User: The target is ferredoxin from Bacillaceae: MGGQMAIGSSLLHTVQHCEATCEHMVTHLIGLPHDDRRDVQILLVRDCADMCTLMAKYLARDSFFSKALANSCAYVCEQCALECSKFPDQMSQNCAQVCQHCAQACRAFAA
The starting nanobody, numbered sequentially, is: DVQLVESGGGSVQAGGSLRLSCAASGRTSSFGISAWFRQAPGKEREFVVAILGYNGLKSYADSVKGRFTISVDNAKDTVYLQMNSLKPEDTAVYYCAALAFNEDTGEPSDYWGLGTQVTVSS

A model of the two together, with the target as the first chain:
């Protein structure tokens, strides 16, 4: 592992990027004409953003519970990724991949 | 650069089966998400199925659940869609999609094939 903070900084950046991407996604969706097909997507991106926010806090302070939270965060991000992947618009596809990458990173950290 | 090529499309009668393939060429990095979409004439492109590459978790559209199965052969960089019990409503151009995350730039990217026609006659 290179550098003093490389592992912690890399995952911290990943979860913060996912949080911001999910916040942007929900903001975009609520600005569109209502579409019932997106209701589950909206709920999941909100939950994913919240999980990533808490995950970032735990990583920053080296919480004793960071690995336990990371497993829960990964699960939420996996579900969010699958839901976003259902929608062919570019923003949803980008969000899906960011969430999948975050989930994978959280799983690797918790292992 | 990554190119996706679908194959295996064709015409079948209702109740029949087809197996679609999506081969990736060029850069062979693993994809985070692989998916199939379809588009019938005059309709919007619709989701069929997605699979997460790292753990195999899948999500199917309700209209194909129990009839279609996605699988991945990582050695061949190929994604398959086994379509059973085909119905006339399944008639569409089928597109594969692959979603990747660039670790160096932090940017997601998506790749789409040109599509393969599936026609199911009554």
């Amino acid at each position: 592992m290179g550098g003093q903070m490389a592992i912690g900084s890399s995952l911290l950046h990943t979860v913060q990027h996912c949080e911001a991407t999910c916040e942007h996604m929900v903001t975009h969706l609520i600005g569109l004409p209502h579409d019932d097909r997106r209701d589950v997507q909206i709920l999941l991106v909100r939950d994913c953003a919240d999980m990533c926010t808490l995950m970032a806090k735990y990583l920053a302070r080296d919480s004793f519970f960071s690995k336990a939270l990371a497993n829960s965060c990964a699960y939420v991000c996996e579900q969010c990724a699958l839901e976003c992947s259902k929608f062919p618009d570019q923003m949803s596809q980008n969000c899906a991949q960011v969430c999948q990458h975050c989930a994978q990173a959280c799983r690797a950290f918790a292992a | 650069d990554v190119q996706l090529v679908e194959s295996g499309g064709g015409s079948v009668q209702a109740g029949g089966s087809l197996r679609l393939s999506c081969a990736a060429s060029g850069r062979t990095s693993s994809f985070g998400i692989s998916a199939w979409f379809r588009q019938a004439p005059g309709k919007e492109r619709e989701f069929v199925v997605a699979i997460l590459g790292y753990n195999g978790l899948k999500s199917y559209a309700d209209s194909v659940k129990g009839r279609f199965t996605i699988s991945v052969d990582n050695a061949k960089d190929t994604v398959y869609l086994q379509m059973n019990s085909l119905k006339p409503e399944d008639t569409a151009v089928y597109y594969c999609a692959a979603l990747a995350f660039n670790e160096d730039t932090g940017e997601p990217s998506d790749y789409w094939g040109l599509g393969t026609q599936v026609t199911v006659s009554s």
All structures and binding changes here are a model's predictions, not experimental observations.

The first trial pairs Y54A and L57H in CDR2. Tyr54 hydrogen-bonds to the target's Glu78 and lies against Gln100, Ala103 and Gln104, while Leu57 rests on its Glu78 and Leu82. What happens?

Reply: The variant is much less likely to bind, by the model. Ala54 reaches only the target's Gln104, and His57 grazes its Gln79 and Leu82. Lost coverage around Glu78 probably matters, though the edits' effects cannot be separated. The start remains the working design.

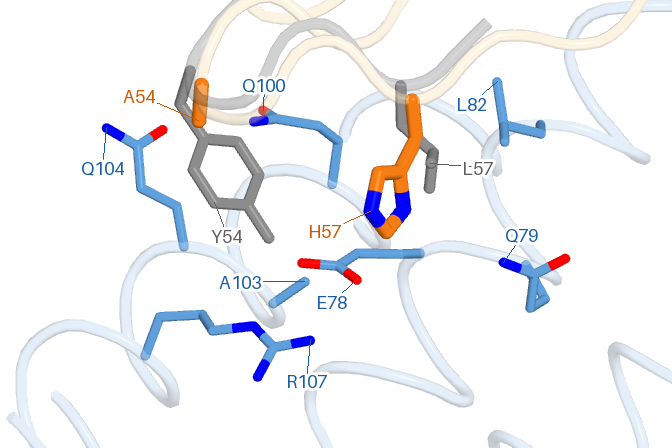
Y54A and L57H near the target's Glu78, Leu82 and Gln104, with old side chains gray, new ones orange and target residues blue. Here and below, any dashes link polar atoms that lie close in one sampled model; a bond that most other predictions lack is treated as absent in the text.

User: What about G32Y with E103R? Gly32 in CDR1 brushes the target's Gln97 and Gln100, and Glu103 in CDR3 brushes its His101.

Reply: The model makes binding far less likely and finds no reliable pose. Either the added bulk or the reversed charge could be responsible. Neither edit stays.

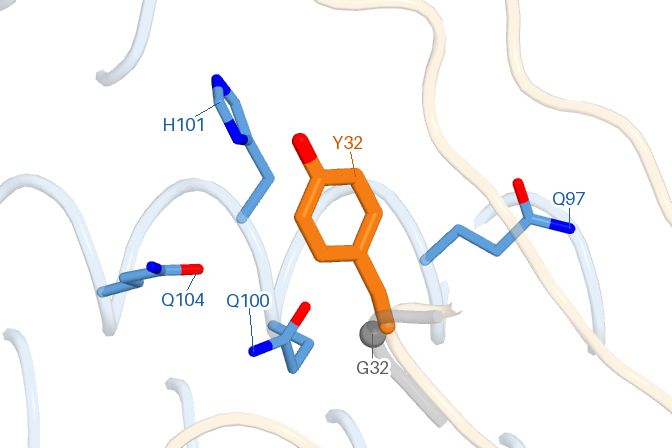
G32Y beside the target's Gln97, Gln100 and His101.

User: And A50L? Ala50 in CDR2 makes slight contact with the target's Leu82 and Ser85.

Reply: Predicted binding becomes much less likely, with no dependable placement of the nanobody. Leucine may be too large for the gap against this helix, so Ala50 stays.

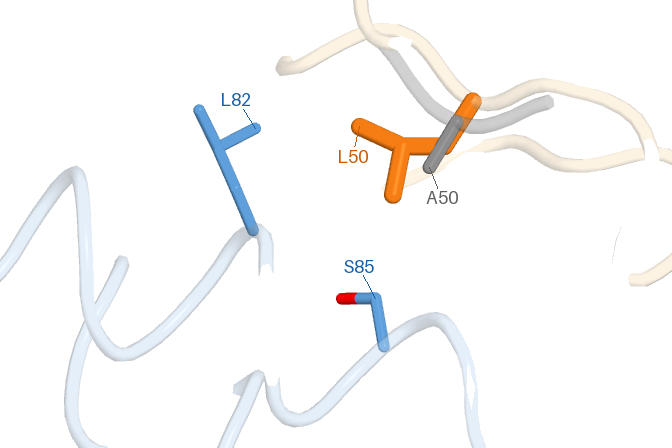
A50L beside the target's Leu82 and Ser85.

User: How does G32Y fare alone, where glycine skims the target's Gln97 and Gln100?

Reply: By the model, it is far less likely to bind, again without a trustworthy pose, and is dropped. Tyrosine alone is enough for the loss, perhaps because the site needs glycine's small size or flexibility.

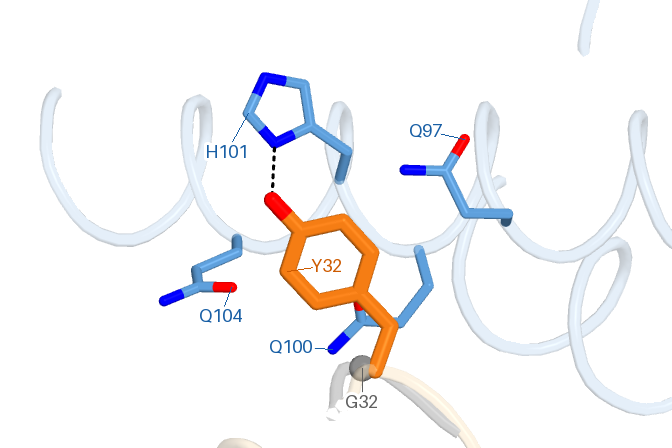
G32Y near the target's Gln97, Gln100 and Gln104.

User: Next come G32L and L57Y. Gly32 borders the target's Gln97 and Gln100, and Leu57 lies on its Glu78 and Leu82.

Reply: This pair is much less likely to bind in the model, which cannot place it reliably. Crowding at position 32 is plausible, but Tyr57's share is unknown. Both are discarded.

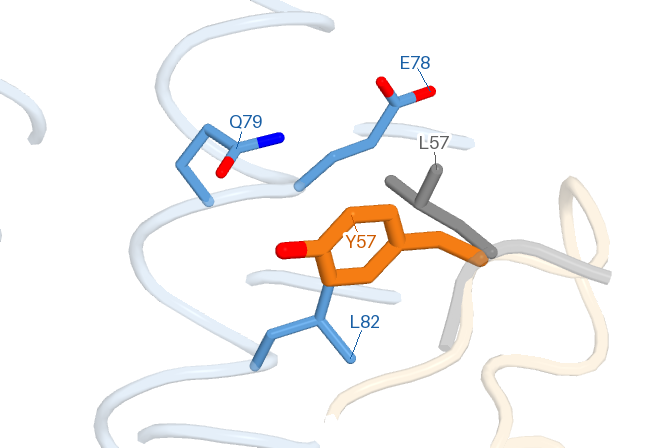
L57Y, overlaid on the working design's pose, near the target's Glu78, Gln79 and Leu82.

User: What does S59R do? Ser59 in CDR2 sits against the target's Leu82.

Reply: It makes the nanobody more likely to bind, by the model. Arg59 still touches the target's Leu82, and adds a hydrogen bond to Gln79 and a salt bridge with Glu83. Its long stem apparently covers the leucine while its positive tip reaches polar partners beyond serine's range. S59R joins the working design.

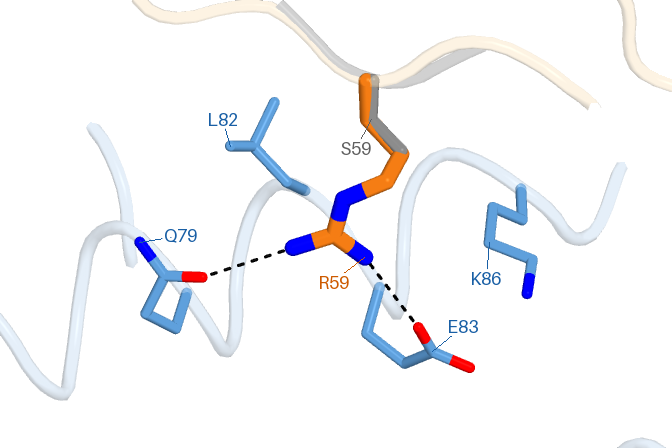
S59R among the target's Gln79, Leu82 and Glu83.

User: And F101I in CDR3, where Phe101 meets the target's His17, Gln97 and His101?

Reply: The predicted likelihood of binding is about the same. Ile101 keeps the target's Gln97 and His101 but loses His17, suggesting that neither that contact nor an aromatic ring is essential. Phe101 stays.

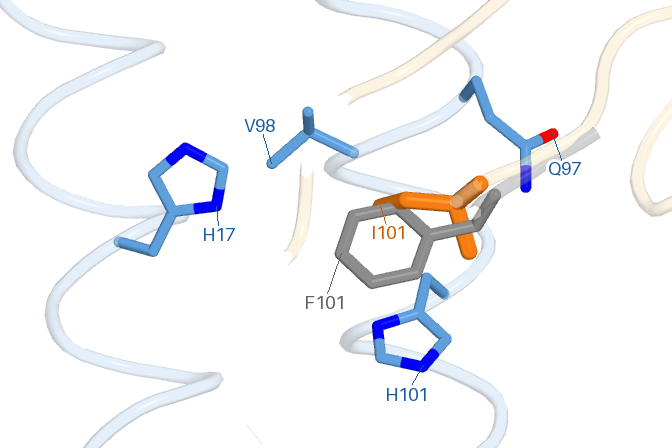
F101I beside the target's His17, Gln97 and His101.

User: What about L52V? Leu52 in CDR2 presses against the target's Glu78 and Leu82.

Reply: Binding is far less likely, the model says. Val52 keeps only the target's Leu82, and the binder's Tyr54 loses contact with the target's Ala103. Valine is also hydrophobic, but it is shorter and branches earlier, so reach and shape probably matter. Leu52 is retained.

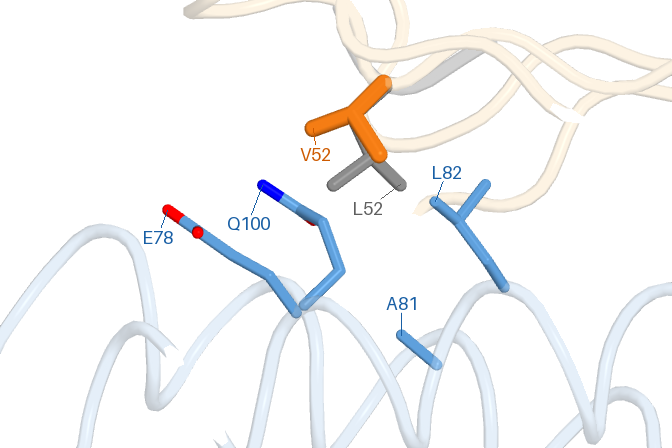
L52V near the target's Glu78, Leu82 and Gln100.

User: Now Y54T. Tyr54 hydrogen-bonds to the target's Glu78 and also touches Gln100, Ala103, Gln104 and Arg107.

Reply: This variant is less likely to bind, by the model, and is set aside. Thr54 hydrogen-bonds to the target's Gln100 and touches Gln104, but leaves Glu78. The salt bridge between the binder's Glu44 and the target's Arg37 also disappears. Like alanine, threonine seems too short to span two helices as tyrosine does.

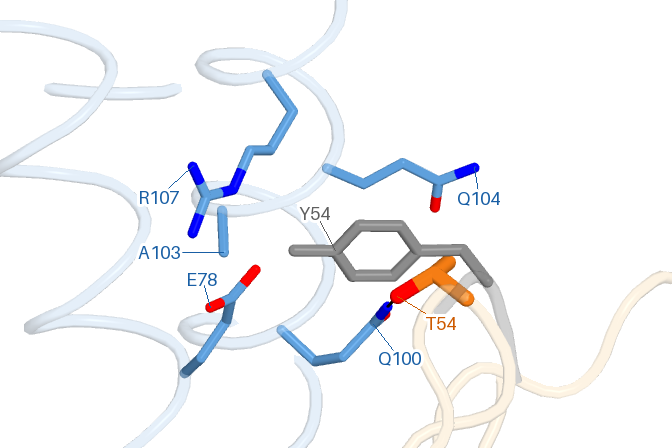
Y54T near the target's Glu78, Gln100 and Gln104.

User: Does D104E matter? Asp104 in CDR3 has no consistent contact with the target.

Reply: The model finds it about as likely to bind. Glu104 has no lasting partner either, so lengthening the acid probably changes little. Asp104 stays.

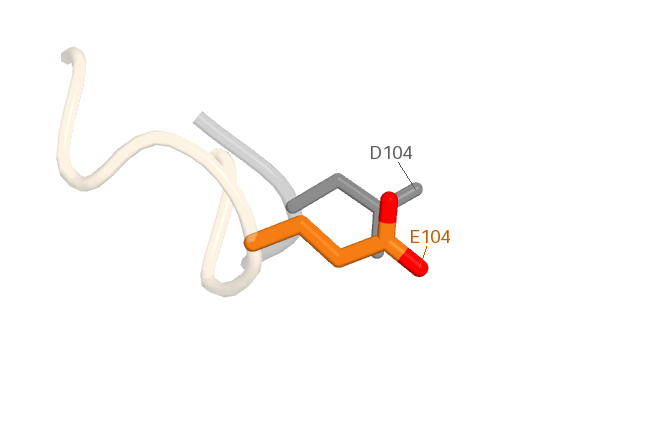
D104E, with no target residue close enough to be drawn.

User: And G32P, at the glycine lightly touching the target's Gln97 and Gln100?

Reply: The predicted chance of binding falls sharply. Pro32 rests on the target's Gln100. The backbone of the binder's Ser109 gains a hydrogen bond to the target's Gln97, and Phe101 replaces Pro108 against the target's Val98. These contacts don't explain the loss, though proline may restrict a loop that needs glycine's freedom. The edit is dropped.

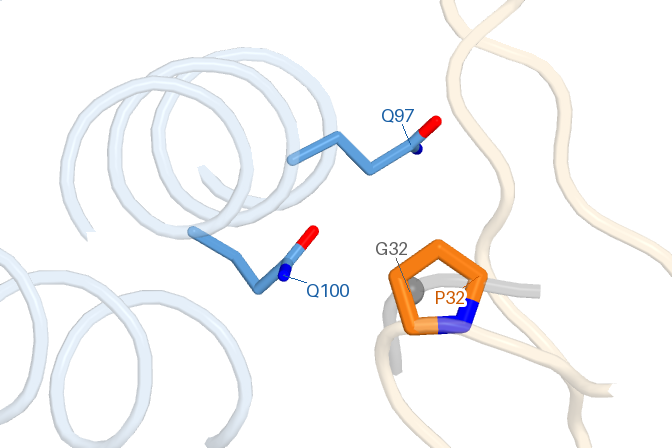
G32P beside the target's Gln97 and Gln100.

User: How about F101W, enlarging the ring that lies against the target's His17, Gln97 and His101?

Reply: It is roughly as likely to bind, by the model. Trp101 keeps those contacts, reaches the target's Val98 and hydrogen-bonds to its His101. The position seems to tolerate varied bulky hydrophobic residues without rewarding extra contacts. Phe101 remains.

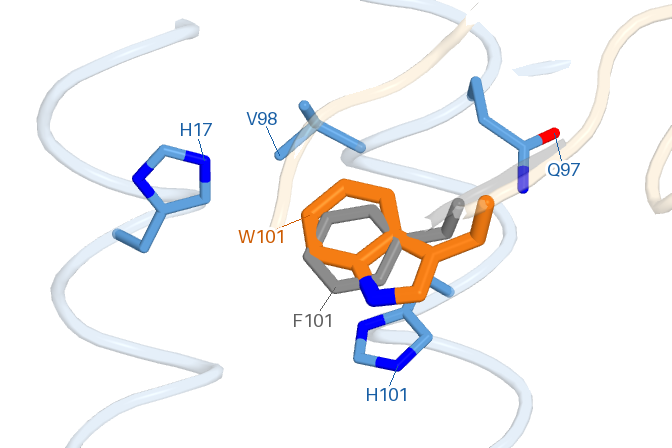
F101W among the target's His17, Gln97, Val98 and His101.

User: What follows from I33S? Ile33 in CDR1 nestles against the target's Ala96 and Gln100.

Reply: The model rates it much less likely to bind and settles on no clear pose. Small, polar serine probably leaves a gap where isoleucine covers a nonpolar patch. Ile33 stays.

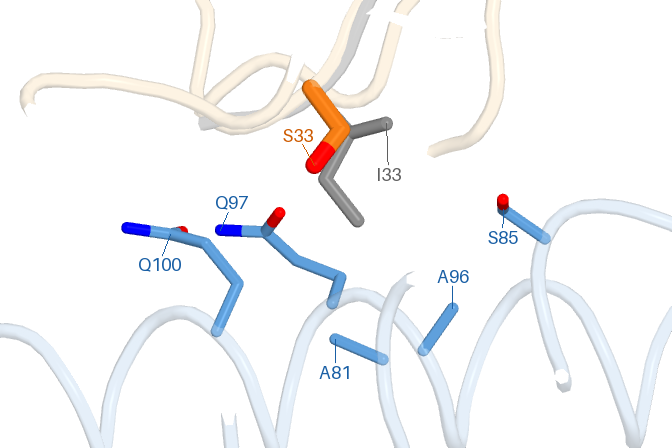
I33S, overlaid on the working design's pose, near the target's Ala96 and Gln100.

User: What about G32Y with Arg59 present? Gly32 still just grazes the target's Gln97 and Gln100.

Reply: Binding is again far less likely in the model, so glycine stays. Tyr32 lies on the target's Gln100, makes a backbone hydrogen bond to it and hydrogen-bonds to His101. The binder's Ile33 and Ser109 also gain contacts, but its Glu44 loses the target's Arg37 and its Pro108 loses Val98. Accommodating tyrosine may disturb the wider fit.

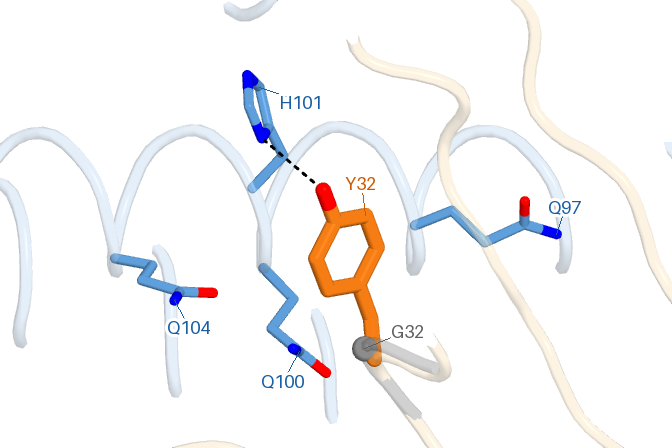
G32Y against the target's Gln100 and His101.

User: And G32L with N55A? Gly32 is beside the target's Gln97 and Gln100, while Asn55 in CDR2 hydrogen-bonds to its Glu78.

Reply: Together they are much less likely to bind, by the model, and give no reliable pose. Alanine cannot make that side-chain hydrogen bond, but every variant replacing Gly32 has fared badly, so Asn55's importance remains uncertain. Neither edit is kept.

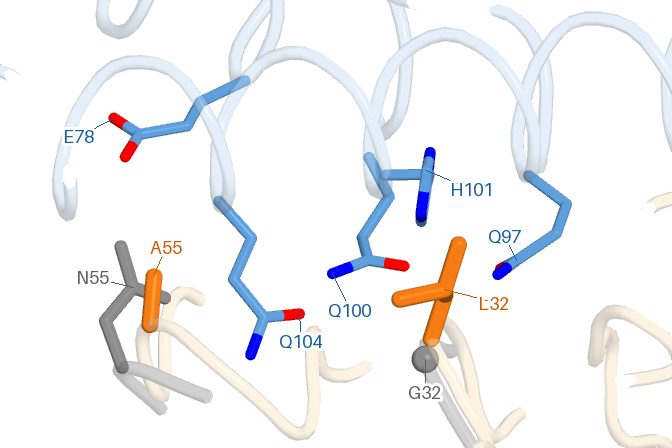
G32L and N55A, overlaid on the working design's pose, near the target's Glu78, Gln97 and Gln100.

User: Next, L99M and E103P in CDR3. Leu99 contacts the target's Gln93 and Gln97, and Glu103 now hydrogen-bonds to its His101.

Reply: The model finds this variant more likely to bind, and both edits enter the working design. Met99 touches only the target's Gln93, Pro103 has no regular partner, and Phe101 trades the target's His17 for Val98. The contacts don't explain the gain. Proline might steady the loop, or flexible methionine might fit better, but neither is tested alone.

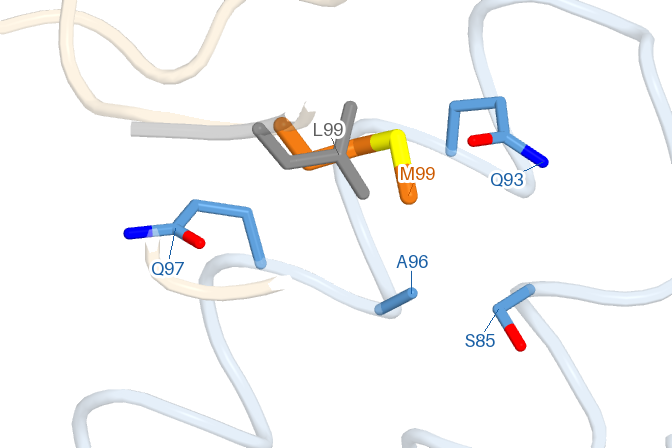
L99M near the target's Ser85, Gln93 and Gln97.

User: What does D110S do? Asp110 in CDR3 leans on the target's Gln90 and Gln93.

Reply: Binding becomes more likely, according to the model. Ser110 gives up the target's Gln90 but stays against Gln93 and hydrogen-bonds to it. A small, neutral hydroxyl may suit this amide without the cost of partly burying a charge. D110S is carried forward.

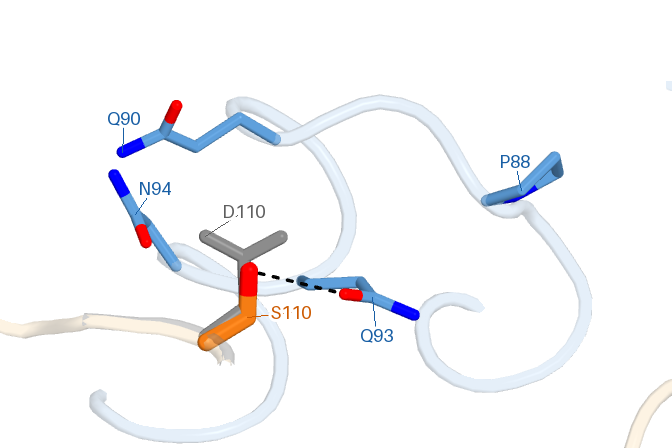
D110S beside the target's Gln90 and Gln93.

User: And M99H? Met99 now lies against the target's Ser85 and Gln93.

Reply: It is far less likely to bind, by the model. His99 hydrogen-bonds to the target's Gln93 and touches Gln97, but loses Ser85, while the binder's Ser110 loses Gln93 entirely. The rigid, polar ring may fit poorly where leucine and methionine are accepted, and compete with Ser110. Met99 stays.

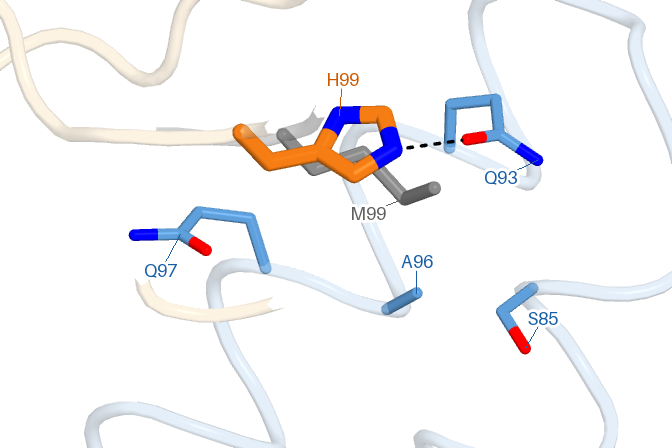
M99H among the target's Ser85, Gln93 and Gln97.

User: Which design is best overall, and what does this target want?

Reply: The best carries S59R, L99M, E103P and D110S. By the model, it is much more likely to bind than the start, and its interface is predicted with confidence.

Its sequence is: DVQLVESGGGSVQAGGSLRLSCAASGRTSSFGISAWFRQAPGKEREFVVAILGYNGLKRYADSVKGRFTISVDNAKDTVYLQMNSLKPEDTAVYYCAAMAFNPDTGEPSSYWGLGTQVTVSS

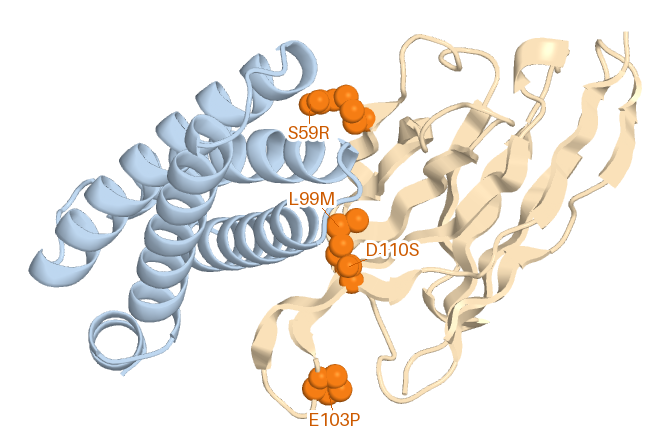
The final complex, with the target pale blue, the binder pale orange and the changed side chains as orange spheres.

The predictions favor close hydrophobic packing across two target helices, edged by polar contacts. In the binder, Ile33 covers the target's Ala96 and Gln100, and Leu52 covers its Glu78 and Leu82. Tyr54 offers a long ring with a hydroxyl for the target's Glu78, and Arg59 a positive charge for its Glu83.

In CDR3, they favor an aliphatic residue at 99 and a small, neutral hydrogen-bonding residue at 110, both facing the target's Gln93. Pro103 is supported only together with Met99, while position 101 accepts phenylalanine, isoleucine or tryptophan. The framework's Phe37 and Phe47 rest on the target's Ser85 to Pro88, and Glu44 pairs with its Arg37, though none is tested by an edit.

The predictions argue against replacing the binder's Gly32, enlarging Ala50, shortening Ile33, Leu52 or Tyr54, or putting histidine at 99. An added hydrogen bond is not enough to improve predicted binding when the surrounding fit suffers.